# Tuning a nanobody against an ASCH domain, side chain by side chain

How do you grip a patch of protein that mixes positive charges, a strand's polar backbone and greasy side chains? Each asks for different chemistry, and covering a polar group costs energy unless something replaces the water it loses. That is the problem posed by this site on an ASCH domain-containing protein from Chloroflexota.

The target: MSRTKVLWVREPALQAILSGRKRVEVRVGYPNIRRLQRGDVLLLNERYPYRIRDIRVYPSHEALLAHEDPHTIAPHLRPEEVLPALRALYPPEKEALGVYALEIEPIEPSTNSQTDEATQ

The starting nanobody: QVQLVESGGGLVQAGASLRLSCAASGSSDLDLVTEMGWYRQAPGKQRELVAAIFARVPVTNYADSVKGRFTISRDRAKNMVYLQMNSLKPEDTAVYYCNFELNRPGESEDSWGQGTQVTVSS

Predicted structure:
Amino acid sequence: MSRTKVLWVREPALQAILSGRKRVEVRVGYPNIRRLQRGDVLLLNERYPYRIRDIRVYPSHEALLAHEDPHTIAPHLRPEEVLPALRALYPPEKEALGVYALEIEPIEPSTNSQTDEATQ
Amino acid sequence: QVQLVESGGGLVQAGASLRLSCAASGSSDLDLVTEMGWYRQAPGKQRELVAAIFARVPVTNYADSVKGRFTISRDRAKNMVYLQMNSLKPEDTAVYYCNFELNRPGESEDSWGQGTQVTVSS
């Protein structure tokens, strides 16, 4: 059974997600992130439901960018700016937790009942 | 940091009810809480979600094994979260932990209580 989780993203990233340009959110392996599973619903900024389509884990930012398209991660940046931006967010001690690529997709407004069992 | 204290555990017979309480304190950090929940851990098993509720959205998560028997609720004014456990079964025996998740931009973290034991005898 999938579960719902709230995840807060910064406004520029949120707008890129809502427009469909950004499809991969990058986090490090904090306990909350490690508990996420394929099929979980992320309620972005408590408002916008997205399903986790896949979770890919890398040992470093460089390994992540060797396999992920930087345009799907940070479409507002030039490709060469993405690695420095990730390093600024997650320095080496955070990177060591594991670098998580959360691939997400939008959920239709009338989703099947599985994701709404939480009410009452 | 948010500090959590659980209470309400005990030894009961199968079919009985218990109500667990979780008292939260921590002043301004309580405003950062996005999710509050109960987890449980039986000996030799991993800690598992039982029920979770969100600070501002009307969504609740329940483990399949407790749906229809357990109800999570909160009292926002008192910073309390409750778990009403009805129709208890021996397999519900575990240490129950309260968890508050705080979500800050660029990081996520959570706080745990010390746990309260629930034992259900057959």

All structures and outcomes here come from structure prediction, not measurement, and real binding may differ. Numbering runs sequentially along each chain, with no antibody scheme. Every swap is in the nanobody, and each mutant is built on and compared with the best design so far, initially the starting sequence.

## Pro58 to Ile

With isoleucine in place of Pro58, the nanobody is predicted to bind worse. This CDR2 proline makes no steady target contact, and the mutant cannot be placed reliably. Proline restricts the backbone, so it may be shaping the loop for its neighbours.

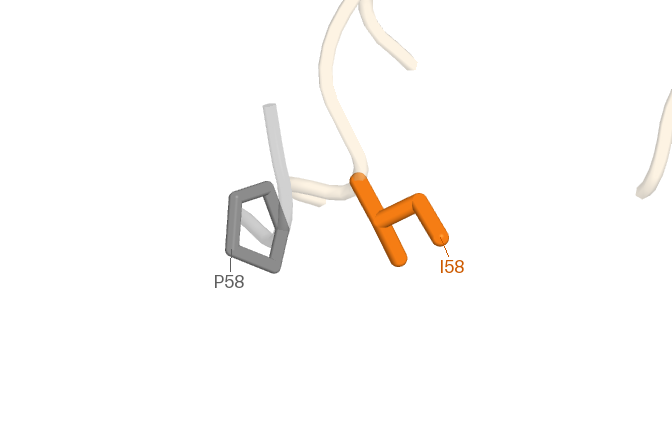
Isoleucine in place of Pro58, with no target residue near enough to draw; close-ups show old side chains in gray, new ones in orange and target residues in blue. Only one of the repeated predictions is pictured each time, with dashes for its possible hydrogen bonds; only those that persist from model to model count as bonds in the text.

## Glu35 to Tyr

Tyrosine in place of Glu35 is predicted to be very damaging. The CDR1 glutamate forms salt bridges with the target's Arg3 and Lys5, which a neutral ring cannot do. The mutant's position on the target is uncertain, plausibly because those charges lack their partner.

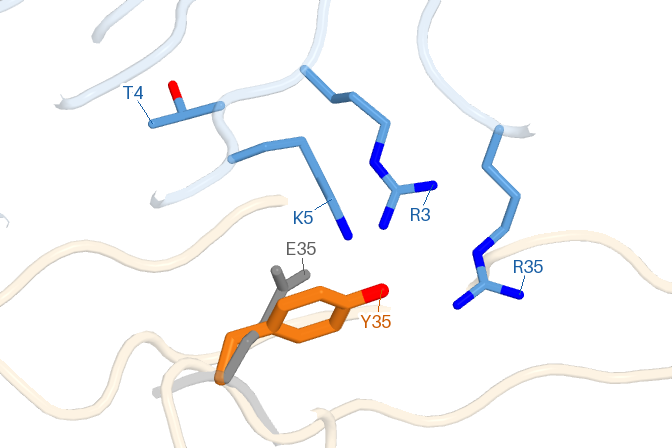
Tyrosine in place of Glu35, laid onto the earlier pose beside target Arg3, Thr4, Lys5 and Arg35.

## Glu35 to Asp, Asn103 to Glu, Asp110 to Tyr

This mutant has aspartate in place of Glu35, glutamate in place of Asn103 and tyrosine in place of Asp110. The modelled interface deteriorates sharply, leaving no dependable arrangement. In CDR3, Asn103 normally hydrogen-bonds to the target's Val6 backbone and rests against Trp8, while Asp110 pairs with target Arg35. Shortening one acid, adding another and removing a third could each matter.

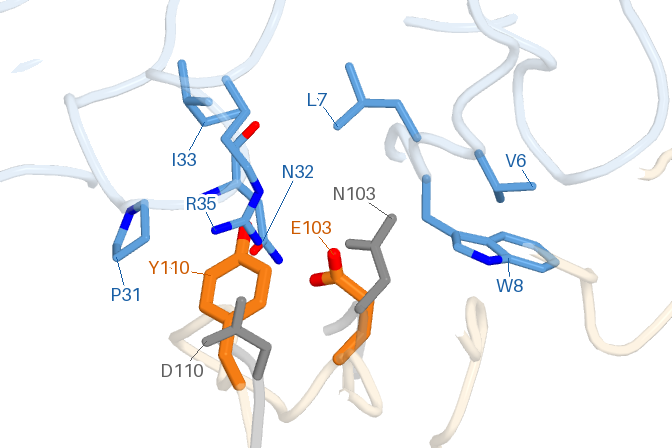
Glutamate at 103 and tyrosine at 110, laid onto the earlier pose near target Val6, Trp8 and Arg35.

## Arg56 to Lys

Lysine in place of Arg56 is expected to give a weaker binder. The CDR2 arginine lies against the target's Glu46 and forms a salt bridge with it. Lysine keeps the charge but yields no trustworthy pose, suggesting that arginine's reach or flat tip counts too.

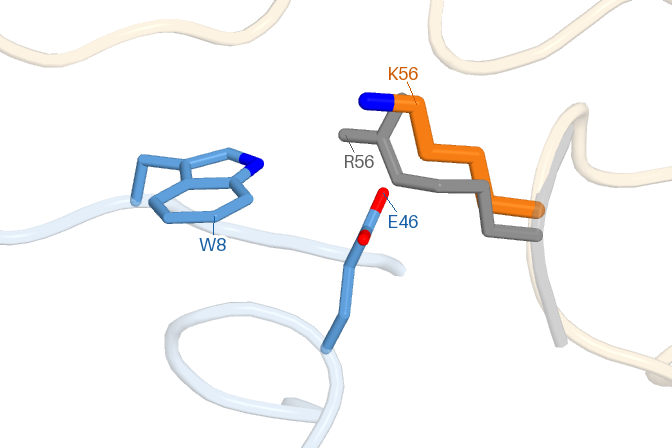
Lysine in place of Arg56, with target Trp8 and Glu46.

## Pro58 to Tyr

The modelled interface deteriorates badly with tyrosine in place of Pro58. Contacts offer no explanation, since proline has no lasting ones and the mutant's docking is unresolved. As with isoleucine, lost loop rigidity is a possible cause.

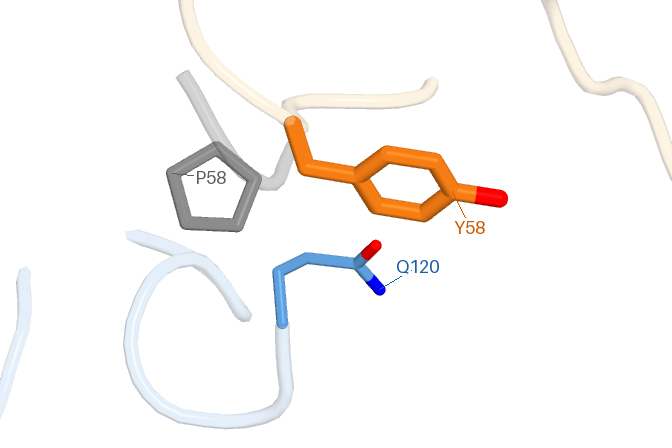
Tyrosine in place of Pro58, with target Gln120.

## Phe54 to Tyr

Putting tyrosine in place of Phe54 is predicted to be damaging. The CDR2 ring lies along the target's Thr4, Lys5 and Val6, and with a hydroxyl added the model no longer settles on a pose. There may be no room or partner for that polar group.

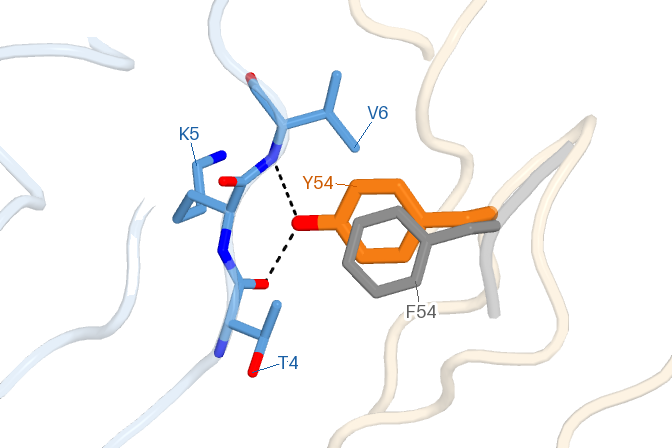
Tyrosine in place of Phe54, with target Thr4, Lys5 and Val6.

## Glu35 to Pro, Arg56 to Asn, Asn103 to Asp

With proline in place of Glu35, asparagine in place of Arg56 and aspartate in place of Asn103, the mutant is predicted to bind far worse. Its placement is unreliable. The swaps remove the charges facing target Arg3, Lys5 and Glu46, along with the amide that bonds to Val6, so no single culprit stands out.

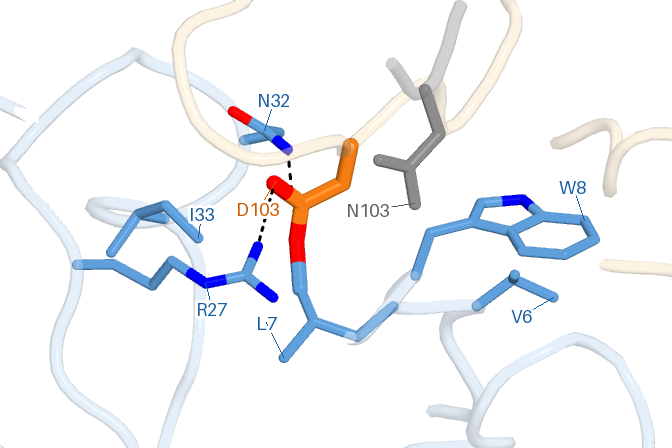
Aspartate in place of Asn103, with target residues including Val6, Leu7 and Trp8.

## Val59 to Asp, Glu101 to Met, Gly106 to Asn

Aspartate in place of Val59, methionine in place of Glu101 and asparagine in place of Gly106 together make for a much weaker predicted binder. Originally, Val59 in CDR2 touches target Thr4, while in CDR3 Glu101 pairs with target Lys5 and Arg35 and Gly106 grazes Tyr30 and Tyr90. No convincing complex emerges. Losing Glu101's charge is a plausible cause, though it is not tested alone.

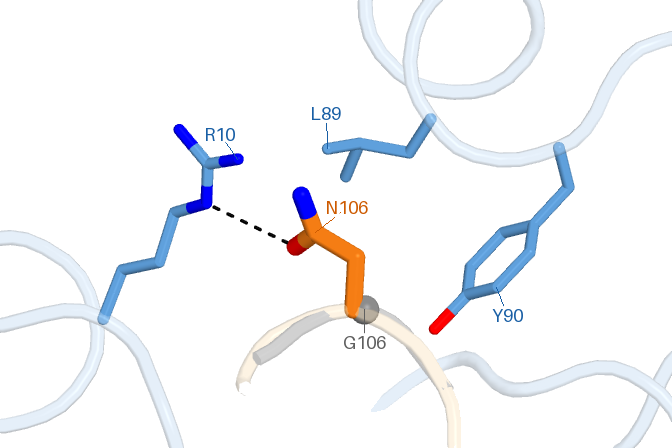
Asparagine in place of Gly106, with target Arg10, Leu89 and Tyr90.

## Asp110 to Thr

The modelled interface deteriorates with threonine in place of Asp110. Neutral threonine cannot keep the salt bridge to target Arg35, which may be why the pose becomes doubtful.

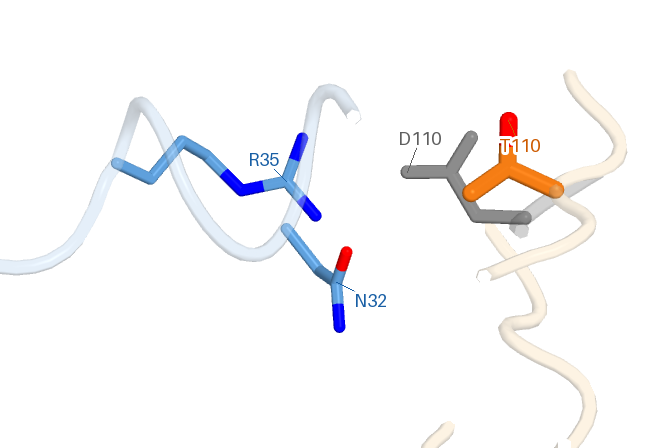
Threonine in place of Asp110, with target Asn32 and Arg35.

## Asn61 to Lys

Lysine in place of Asn61 is expected to weaken binding greatly. The CDR2 asparagine sits against the target's Arg3 and hydrogen-bonds to the Thr4 backbone. The mutant finds no clear resting place, perhaps because a long, positive side chain crowds and repels that arginine.

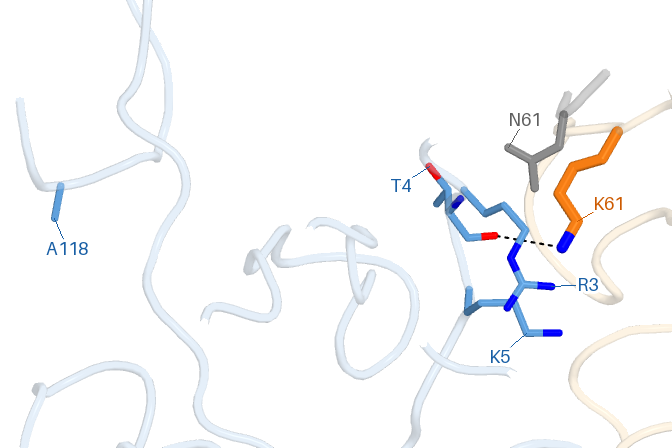
Lysine in place of Asn61, with target Arg3, Thr4, Lys5 and Ala118.

## Val59 to Thr

Threonine in place of Val59 is predicted to be tolerated, with no real change. The two are similar in shape, and both rest on target Thr4. Nothing is carried forward, so the starting sequence remains the best design so far.

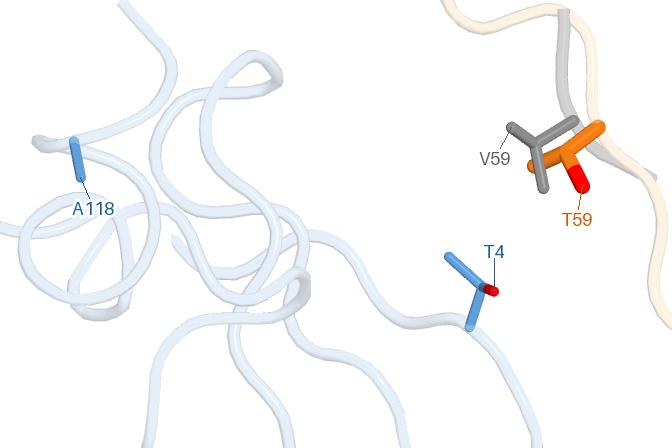
Threonine in place of Val59, with target Thr4 and Ala118.

## Asn103 to Gln

With glutamine in place of Asn103, the modelled interface improves greatly. Glutamine keeps the hydrogen bond to the target's Val6 backbone and the contact with Trp8, and now bonds to Trp8's backbone as well. The extra carbon seems to bring the amide within reach. The nanobody's Glu107 also gains a hydrogen bond to target Tyr30. This mutant becomes the best design so far.

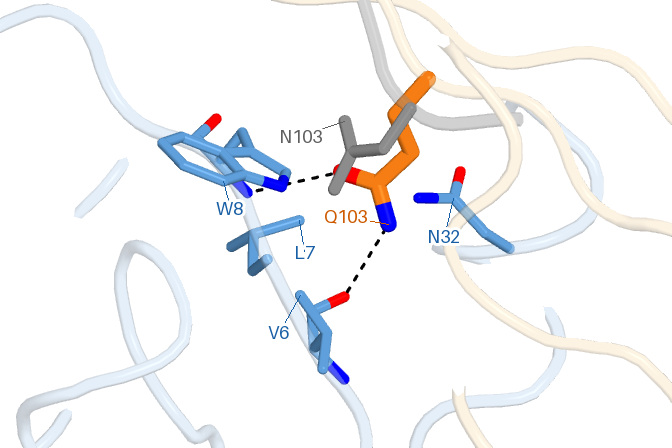
Glutamine in place of Asn103, with target Val6, Leu7, Trp8 and Asn32.

## Asp110 to Glu

Glutamate in place of Asp110 is predicted to be advantageous. Both acids touch target Pro31 and pair with Arg35, but the longer one may let CDR3 sit more comfortably. The nanobody's Gly106 gains a backbone-to-backbone hydrogen bond with target Trp8, while Glu107 loses its bond to Tyr30. The swap joins Gln103 in the best design so far.

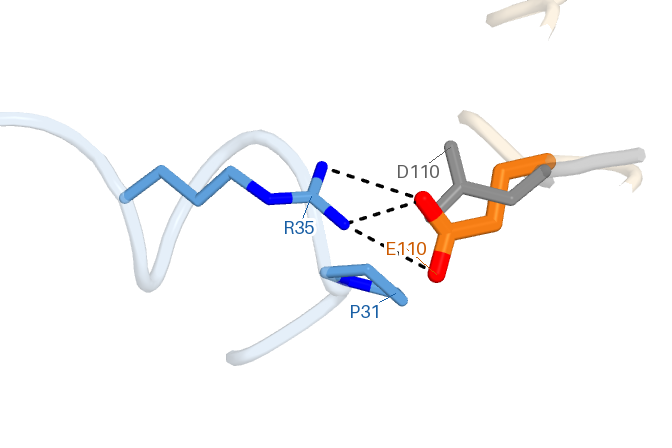
Glutamate in place of Asp110, with target Pro31 and Arg35.

## Phe54 to Val, Gly106 to Leu, Ser108 to Phe

With valine in place of Phe54, leucine in place of Gly106 and phenylalanine in place of Ser108, the nanobody is expected to be a stronger binder. Val54 only brushes the target strand that the ring covered. Leu106 trades glycine's backbone hydrogen bonds to target Trp8 and Tyr90 for contact with Arg10 and Leu89. Phe108 gives up serine's bond to target Asn32 and spreads across Tyr30, Pro31 and Asn32.

Elsewhere, the nanobody's Glu35 and Tyr39 regain their links to target Arg3 and Pro105's backbone bonds to Arg27, while Val57 leaves Glu46 and Glu107 leaves Tyr30. Added nonpolar contact may outweigh the losses, but the credit cannot be divided. All three swaps carry forward.

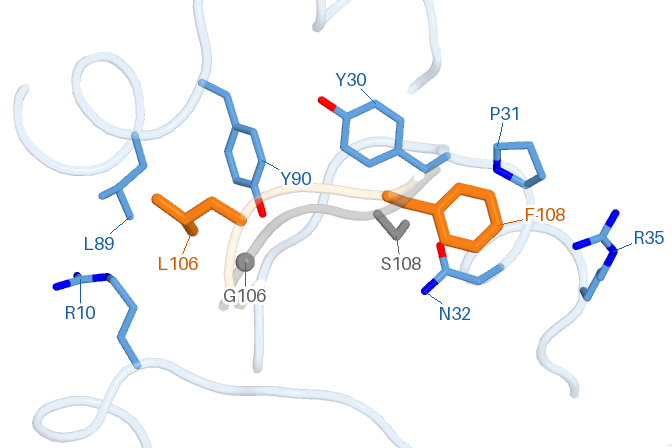
Leucine at 106 and phenylalanine at 108, with target residues including Arg10, Tyr30, Pro31 and Leu89.

## Phe108 to Leu

A mutant with leucine in place of Phe108 is predicted to bind worse. Leucine still meets target Tyr30 and Asn32, but touches Ile33 instead of Pro31. The nanobody's Pro105 and Leu106 lose Arg10, and Pro105 its bond to Arg27, while Glu101 picks up Asn32 and Leu106's backbone bonds to Tyr30. The ring may help position the whole loop, and it stays.

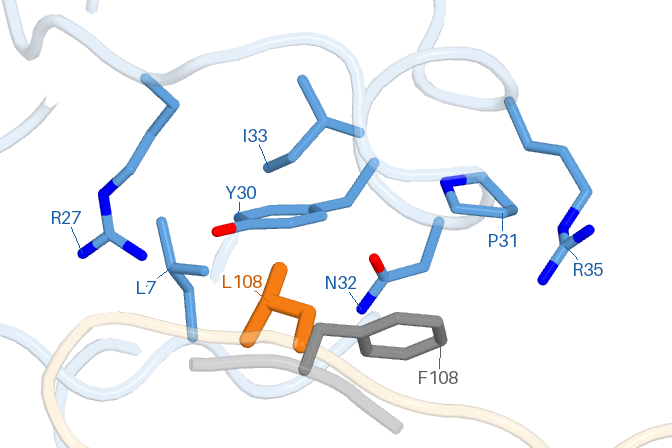
Leucine in place of Phe108, with target residues including Tyr30, Pro31, Asn32 and Ile33.

## Leu106 to Met

The modelled interface holds steady with methionine in place of Leu106. It keeps the contacts with target Arg10 and Leu89 and also reaches Tyr90, without evident benefit. Leucine is retained.

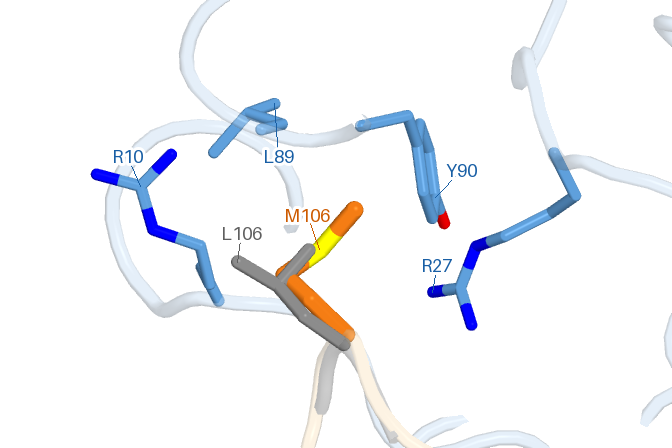
Methionine in place of Leu106, with target Arg10, Arg27, Leu89 and Tyr90.

## Asn61 to Asp

Aspartate in place of Asn61 leaves predicted binding about the same. It preserves asparagine's contacts and adds a salt bridge to target Arg3, but the framework's Tyr39 loses its hydrogen bond to that arginine. Gain and loss may cancel, and asparagine stays.

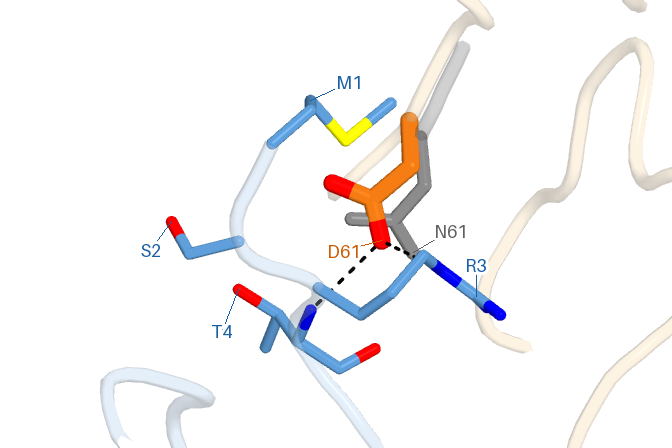
Aspartate in place of Asn61, with target Met1, Ser2, Arg3 and Thr4.

## What this target wants

The best design overall carries Val54, Gln103, Leu106, Phe108 and Glu110. It has a confidently modelled interface and is predicted to bind far better than the start.

Its sequence: QVQLVESGGGLVQAGASLRLSCAASGSSDLDLVTEMGWYRQAPGKQRELVAAIVARVPVTNYADSVKGRFTISRDRAKNMVYLQMNSLKPEDTAVYYCNFELQRPLEFEESWGQGTQVTVSS

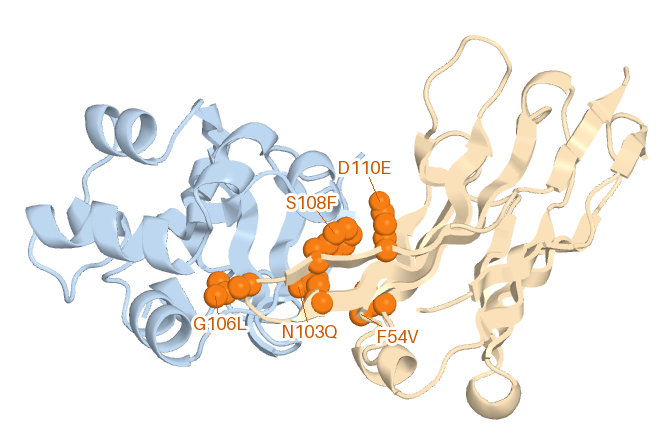
The final complex, with the target in pale blue, the nanobody in pale orange and changed side chains as orange spheres.

The predictions favor acids facing the target's positive charges: Glu35 for Arg3 and Lys5, Glu101 for Lys5 and Arg35, and glutamate over aspartate at 110 for Arg35. Target Glu46 is better served by arginine than lysine at nanobody position 56.

Along the target's backbone, they favor glutamine at 103, reaching Val6 and Trp8, and asparagine or aspartate at 61, meeting Thr4. Nonpolar contact completes the fit, with phenylalanine at 108 over the target's Tyr30 and Pro31, and leucine or methionine at 106 against Arg10 and Leu89. Position 59 accepts valine or threonine.

They argue against removing the charge at 35 or 110, putting lysine at 61 or tyrosine at 54, and replacing Pro58, even though it has no steady contact with the target.